The target is a glyoxalase family protein from an unclassified Carnobacterium.

Target sequence: MKNTINIGLYVENVEENASFWKQYLKAKEIERIELGNFVAITLEVSPYCHFQLLDIDFIREQSPEVADNKPSILIHTPIFAEIHDQLEKDHYYTGEYVYQGDFRTFNFKDNAGDYYAVREMN

Starting nanobody, numbered sequentially along the chain: QVQLVESGGGLVQAGGSLRLSCAASGFVDLIDIMAWFRRAPGKEREFVAAILVRTERAFYTDSVKGRFTISRDHAKNTVSLQMNSLRPEDTAVYYCATVIIQYITQYWGQGTRVTVSA

The predicted pose of the binder on its target:
């Protein structure tokens, strides 16, 4: 049996944030819930890791004690330079490369203004 | 698992009222949203109303605003839909649904038929 990790991301606009991850991380939408104005989207970002995108206003109302939680995520990827260059071209905050011994890292902000880190996969 | 059982459907004349009920059992402590959907003959299932379990804030599709009221009952595992000023276009099978947000999981009942005659 293989575990699956679902990481909740709380954002103002679920559809726009989903489009961000599909474009820059090649994420694949695998589940969607729509209840009137409420939308929740599950993105496969790797075989056993999903981003669950949820409306932050719903989280503030339903579970205010966790609404400000921001997961710390480091993305290992073979498309490291592609992500950097595409984000920079599209004017998202994209940090300079930092050398960590034999590999590089950078951070960026997604379209919701939240920070993420990327690590080069050797 | 969550199991949902709807009741209260039937035949009613236009302008009349019906009250639907949905009882939830199983992992009910995790339910975040309880909702009603409907499917008219030959059409896709559409959203009708939802209620947030924790705050009891409700929201509705435009065509039922002011006529339908969603509420939770004393057991907190039961959701009701009061349907007033019914119209023939409200004729559908009405489905209860629940959402557990942490797992992005929906559970569905078997549906209850509502027929509104002219």
């Amino acid at each position: 049996m293989k575990n699956t990790i679902n990481i909740g991301l709380y954002v103002e606009n679920v559809e726009e944030n989903a489009s961000f991850w599909k474009q820059y991380l090649k994420a694949k939408e695998i589940e969607r819930i729509e209840l009137g104005n409420f939308v929740a989207i599950t993105l496969e970002v790797s075989p056993y890791c999903h981003f669950q995108l949820l409306d932050i206003d719903f989280i503030r109302e339903q579970s205010p004690e966790v609404a400000d939680n921001k997961p710390s995520i480091l993305i290992h990827t073979p498309i490291f330079a592609e992500i950097h260059d595409q984000l920079e071209k599209d004017h998202y905050y994209t940090g300079e490369y930092v050398y960590q011994g034999d590999f590089r890292t950078f951070n960026f902000k997604d379209n919701a203004g939240d920070y993420y880190a990327v690590r080069e996969m050797n | 698992q969550v199991q949902l059982v709807e009741s209260g459907g039937g035949l009613v004349q236009a302008g009349g009222s019906l009250r639907l009920s949905c009882a939830a059992s199983g992992f009910v402590d995790l339910i975040d949203i309880m909702a009603w959907f409907r499917r008219a003959p030959g059409k896709e299932r559409e959203f009708v109303a939802a209620i947030l379990v924790r705050t009891e804030r409700a929201f509705y599709t435009d065509s039922v605003k002011g006529r339908f009221t969603i509420s939770r009952d004393h057991a907190k595992n039961t959701v009701s839909l009061q349907m007033n000023s019914l119209r023939p276009e409200d004729t559908a099978v009405y489905y209860c649904a629940t959402v557990i947000i942490q797992y992005i999981t929906q559970y569905w009942g078997q549906g209850t038929r509502v027929t509104v005659s002219a």

All structures and binding outcomes here are computational predictions, and none has been measured.

Applied to the starting nanobody, our first reference, isoleucine 33 to histidine plus isoleucine 104 to serine is predicted to disfavor binding. The binder's Ile33, in CDR1, rests against target Leu35, Phe38 and Phe58, while its Ile104, in CDR3, meets target Glu31, Ile33 and Gln52. The variant cannot be placed reliably, but polar side chains probably suit this largely greasy surface less well.

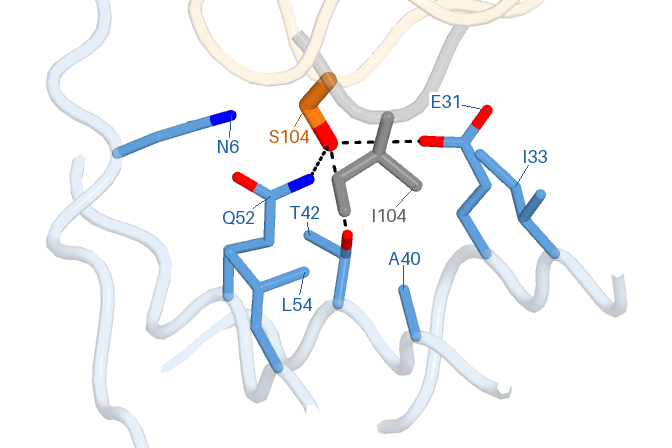
Isoleucine 104 to serine, with the old side chain gray, the new one orange, and target residues including Glu31, Ile33 and Gln52 blue. These views use one predicted model apiece and draw its polar contacts as dashes; only those that persist from model to model count as bonds in the text.

The variant with aspartate 32 to asparagine and tyrosine 103 to histidine, modelled with the target, seems no different as a binder. Before and after, binder position 32 only grazes target Gln62, and position 103 only grazes target Gln52. Such marginal contacts may leave little to gain or lose, and the reference stays.

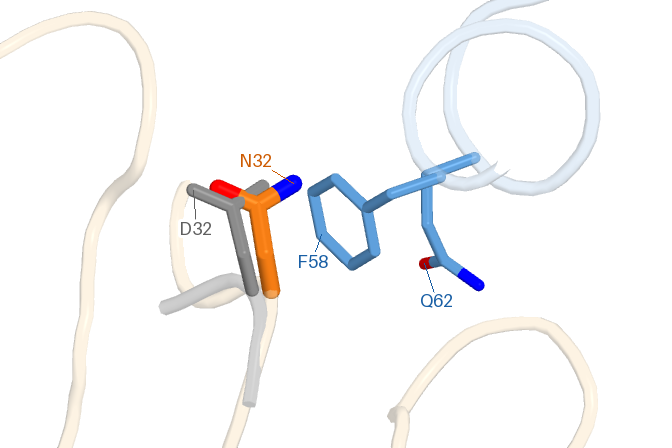
Aspartate 32 to asparagine, beside target Phe58 and Gln62.

Were the binder to take on isoleucine 101 to aspartate and isoleucine 104 to valine, the predicted result would be better binding. Its Asp101 gives up the packing against target Phe38, Leu54 and Phe58, and its Val104 makes only light contact. However, binder Tyr103 gains a backbone hydrogen bond to target Gln52 and settles against target Leu54, so a rearranged CDR3 may outweigh the losses. Both replacements enter the reference.

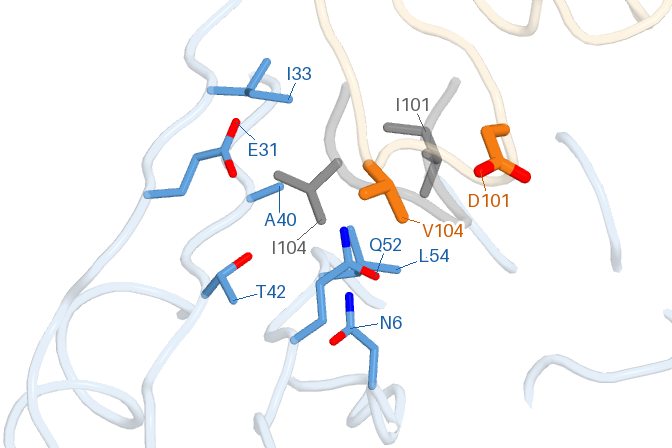
Isoleucine 101 to aspartate and isoleucine 104 to valine, with target Ile33, Gln52 and Leu54.

Applied to this reference, aspartate 32 to glutamate is expected to weaken binding. The binder's Asp32 only brushes target Gln62, and the variant has no dependable pose, so the contacts don't explain the loss. Since the charge is unchanged, the extra length may be the problem.

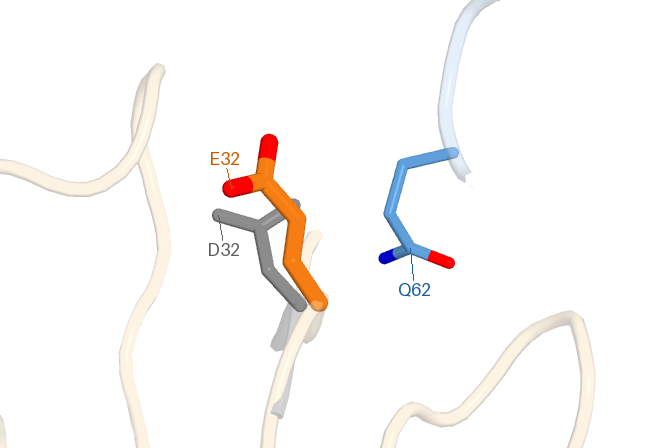
Aspartate 32 to glutamate, beside target Gln62.

The glutamine 106 to leucine variant appears to bind about as well as the reference in the model. Either side chain at this CDR3 position lies against target Ile33, while elsewhere binder Thr55 loses its hydrogen bond to target Glu61. The leucine is not carried forward here.

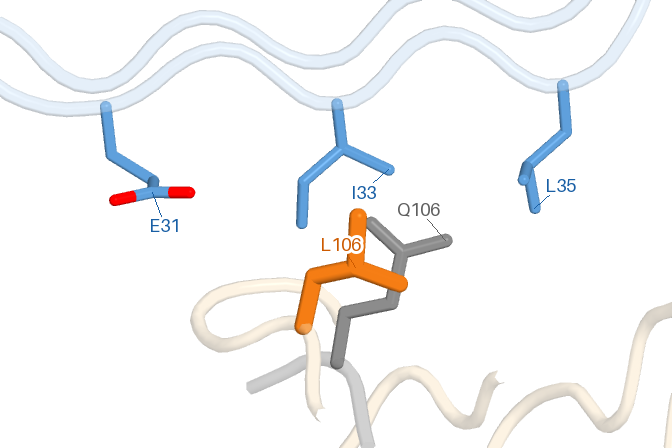
Glutamine 106 to leucine, near target Glu31, Ile33 and Leu35.

Were the binder to adopt aspartate 32 to serine and arginine 57 to histidine, a large loss of binding would be expected. Its Arg57, in CDR2, forms a salt bridge with target Glu61. Histidine is shorter and mostly uncharged, so it probably cannot stand in, although there is no reliable pose and the serine may contribute too.

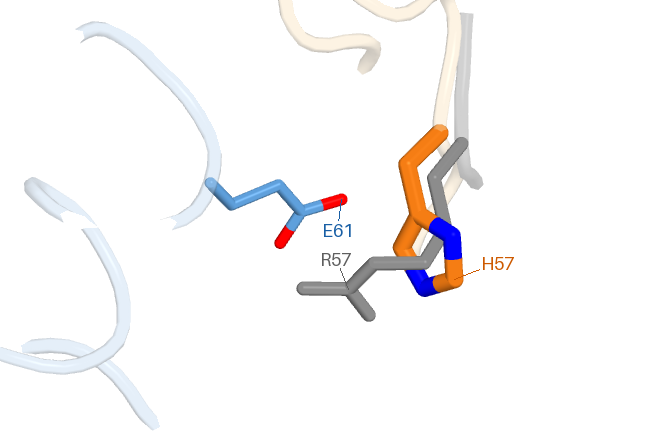
Arginine 57 to histidine, beside target Glu61.

Applied to the reference, leucine 52 to glycine with phenylalanine 59 to glycine strongly disfavors predicted binding. In CDR2, Leu52 sits against target Phe58 and Gln62, while binder Phe59 skims target Asn37. Glycines remove both side chains and make the backbone more flexible, and either effect could explain why no convincing complex emerges.

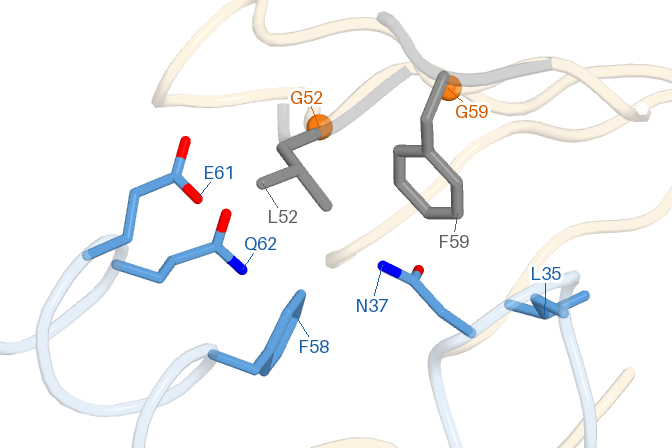
Leucine 52 and phenylalanine 59 to glycine, laid onto the reference pose near target Asn37, Phe58 and Gln62.

The variant combining aspartate 32 to asparagine with arginine 57 to lysine is modelled as a much weaker binder. Its placement is uncertain. Lysine keeps the positive charge but lacks the reach and broad hydrogen-bonding tip that arginine offers target Glu61. Charge alone may be insufficient, though the asparagine could also be responsible.

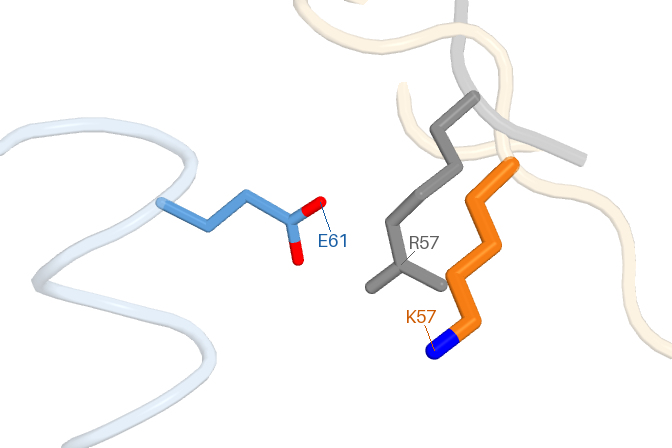
Arginine 57 to lysine, beside target Glu61.

Were the binder to carry tyrosine 103 to asparagine and glutamine 106 to tyrosine, predicted binding would fall sharply. In the current reference, Tyr103 covers target Phe38, Leu54 and Phe58 and hydrogen-bonds to target Gln52 and Gln62. Asparagine probably cannot fill that space, and a tyrosine at 106 might crowd target Ile33, but there is no trustworthy pose to check.

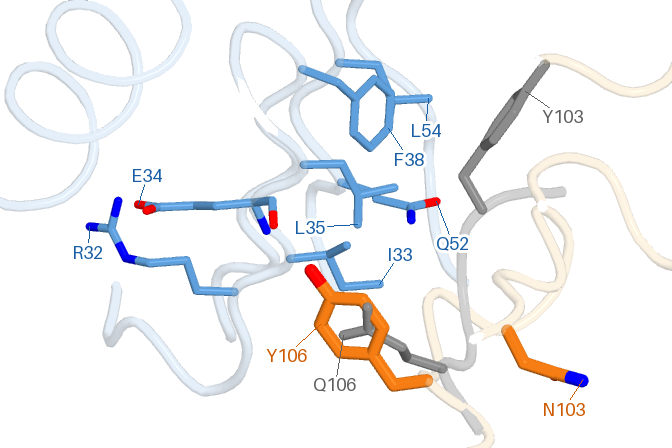
Tyrosine 103 to asparagine and glutamine 106 to tyrosine, laid onto the reference pose near target Ile33, Phe38 and Leu54.

Applied to the reference, aspartate 32 to glycine is computed to disfavor binding. The variant has no well-defined pose, and losing a faint contact with target Gln62 hardly accounts for that. With both glutamate and glycine doing worse, aspartate may help to shape CDR1.

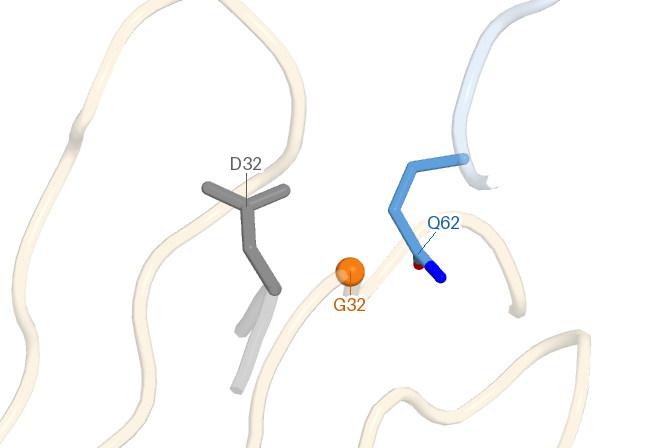
Aspartate 32 to glycine, beside target Gln62.

The variant with glutamine 102 to alanine and tyrosine 103 to leucine looks far weaker when modelled with the target. Binder Gln102 makes only glancing contact with target Gln52, so suspicion falls on the loss of the tyrosine's ring and hydroxyl. That remains an inference, as the replacements come together and their new contacts are unresolved.

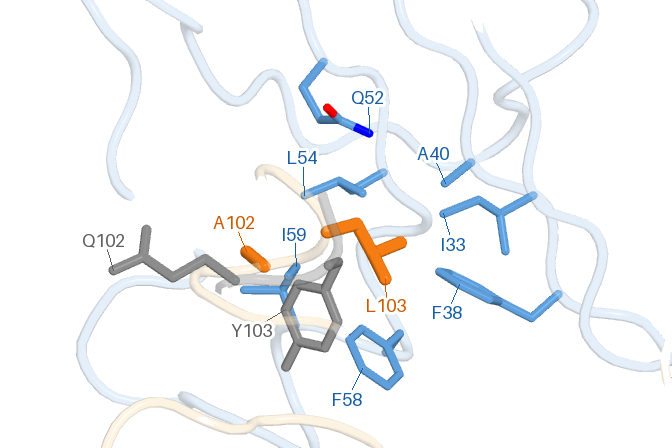
Glutamine 102 to alanine and tyrosine 103 to leucine, with target Phe38, Gln52, Leu54 and Phe58.

Were the binder to take on aspartate 101 to phenylalanine, the expected result would be improved binding. The aspartate has no stable partner, whereas the ring nestles among target Phe38, Leu54, Phe58, Ile59 and Gln62. Binder Val99 and Val104 also gain packing, although its Ile33 and Tyr103 lose some. Burying an aromatic ring in this hydrophobic patch is the likely benefit, and the variant becomes the reference.

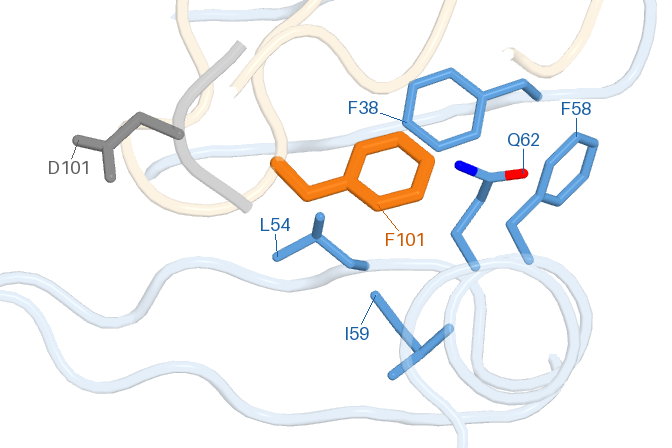
Aspartate 101 to phenylalanine, with the old binder laid onto the new pose, among target Phe38, Leu54, Phe58, Ile59 and Gln62.

Applied to that reference, threonine 105 to lysine plus glutamine 106 to leucine is predicted to favor binding. The contacts don't show why: position 105 still grazes target Ile33, and 106 still leans on it. Leucine alone is neutral on the earlier reference, which hints at a role for the lysine or the changed surroundings. Both replacements are kept.

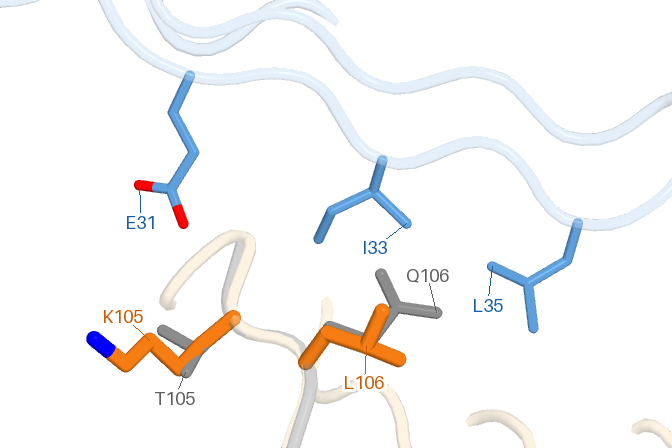
Threonine 105 to lysine and glutamine 106 to leucine, near target Glu31, Ile33 and Leu35.

The variant pairing arginine 54 to lysine with phenylalanine 101 to leucine is seemingly a weaker binder in the model. In CDR2, Lys54 still hydrogen-bonds to the backbone of target Gln62 but lacks arginine's salt bridge to target Glu65 and contact with Pro64. Binder Leu101 reaches only target Phe38 and Phe58. Both positions cover less of the target, so either could be responsible.

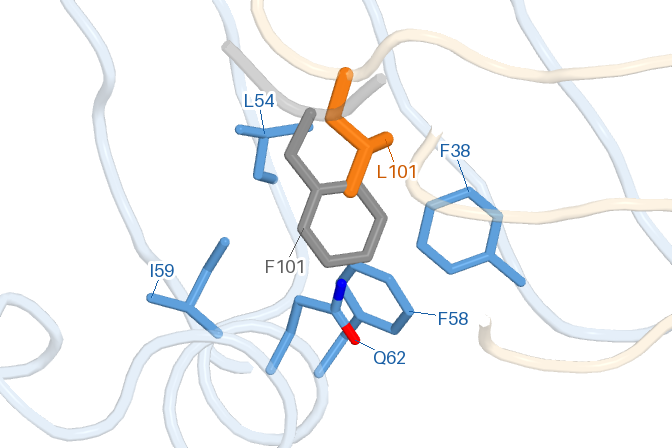
Phenylalanine 101 to leucine, among target Phe38, Leu54, Phe58, Ile59 and Gln62.

Were the binder to adopt alanine 50 to valine and valine 99 to proline, a large loss of binding would be predicted. Position 50, in CDR2, stays at the fringe of target Leu35. Pro99, in CDR3, keeps contact with target Ile33 and Leu35 but loses Phe38, while binder Asp32 and Arg54 loosen their hold on target Gln62. Proline's constrained backbone may shift the fit, with new contacts elsewhere failing to compensate.

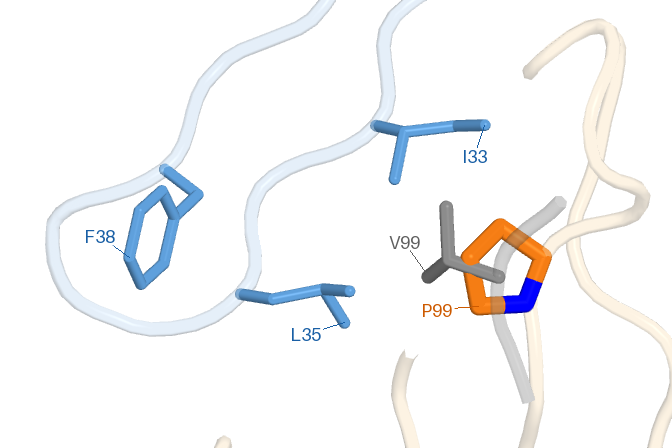
Valine 99 to proline, near target Ile33, Leu35 and Phe38.

Applied to the reference, aspartate 32 to asparagine with threonine 55 to histidine is expected to disfavor binding strongly. Binder Asp32 by now hydrogen-bonds to target Gln62, and Thr55, in CDR2, to target Glu61. Both replacements lose those bonds and keep only faint contact, suggesting that this target helix needs closely fitted polar partners.

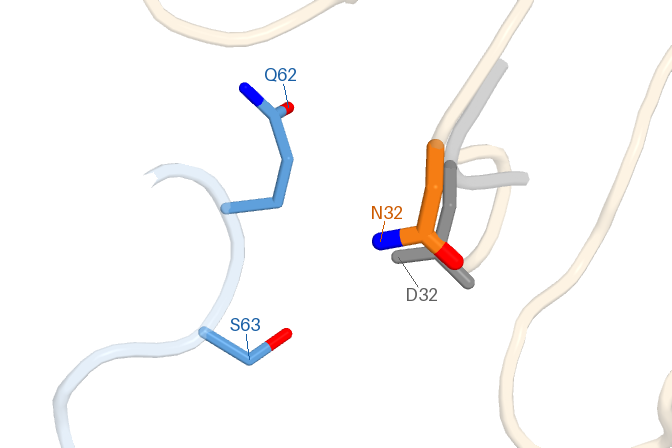
Aspartate 32 to asparagine, beside target Gln62 and Ser63.

The variant with valine 53 to threonine and leucine 106 to isoleucine, modelled in complex, is seemingly a stronger binder. Thr53, in CDR2, is about valine's size but adds a hydroxyl, and it hydrogen-bonds to target Gln62. Binder Asp32 gains a backbone hydrogen bond to the same residue, while Ile106 retains the contact with target Ile33. The added bonds are a plausible cause, though neither replacement is tested alone. Both join the reference.

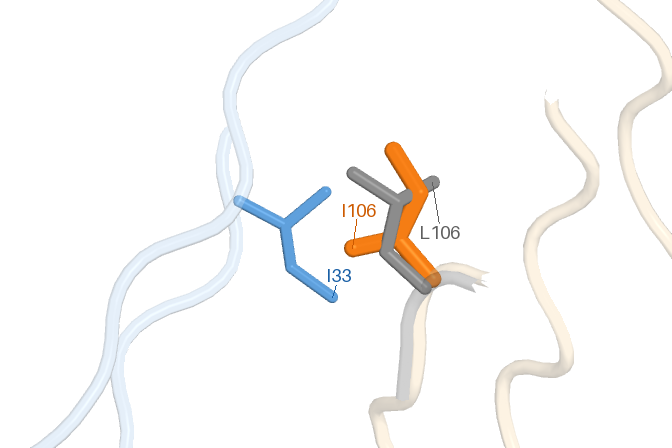
Leucine 106 to isoleucine, beside target Ile33.

Were the binder to carry aspartate 32 to serine and phenylalanine 59 to asparagine, computed binding would drop steeply. Its Ser32 touches target Gln62 without aspartate's hydrogen bonds, and its Asn59 leaves target Phe58 to skim Leu35, Gly36 and Asn37. Polar and aromatic contacts disappear together, so their shares of the loss cannot be separated.

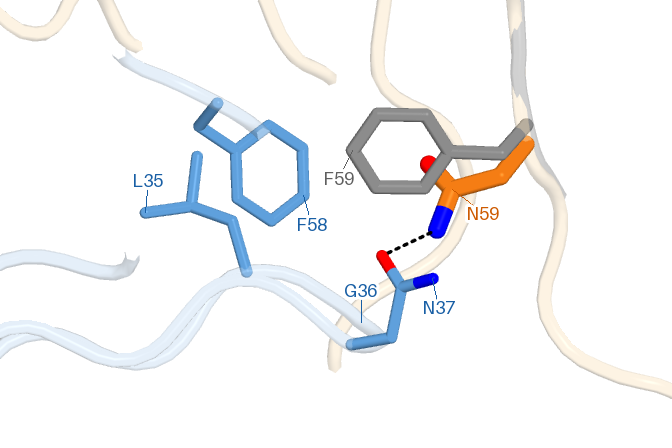
Phenylalanine 59 to asparagine, near target Leu35, Gly36, Asn37 and Phe58.

The best design overall differs from the start by Thr53, Phe101, Val104, Lys105 and Ile106. It is predicted to bind far better, with a confidently modelled interface.

Its sequence: QVQLVESGGGLVQAGGSLRLSCAASGFVDLIDIMAWFRRAPGKEREFVAAILTRTERAFYTDSVKGRFTISRDHAKNTVSLQMNSLRPEDTAVYYCATVIFQYVKIYWGQGTRVTVSA

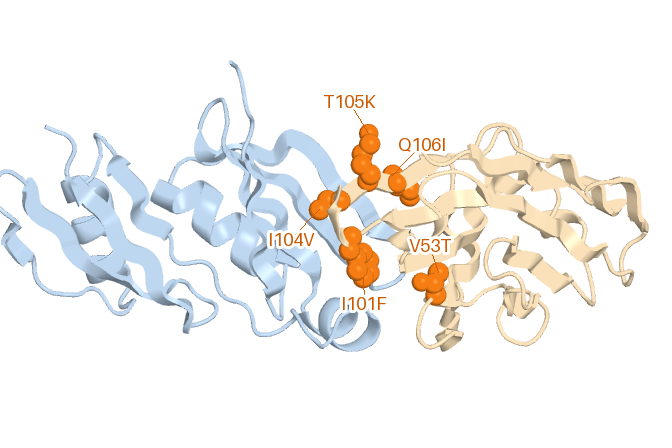
The whole final complex, with the target pale blue, the binder pale orange and the side chains that differ from the start as orange spheres.

The predictions favor a binder that covers the target's hydrophobic face and surrounds the neighboring helix with polar partners. On that face, they favor phenylalanine at binder position 101 against target Phe38, Leu54 and Phe58, supported by aliphatic side chains at binder positions 33, 52, 99, 104 and 106. Framework Phe37 and Phe47 cover target Leu35, and binder Phe59 meets target Phe58.

Along the helix, the favored arrangement has binder Asp32, Thr53 and Arg54 hydrogen-bonding to target Gln62, with the arginine also reaching target Glu65, and binder Thr55 and Arg57 holding target Glu61.

The clearest thing to avoid is glutamate or glycine at binder position 32. Paired replacements also argue, less directly, against exchanging either arginine, putting histidine at 55 or proline at 99, stripping the side chains at 52 and 59, or removing the ring at 103 once it lies against the target.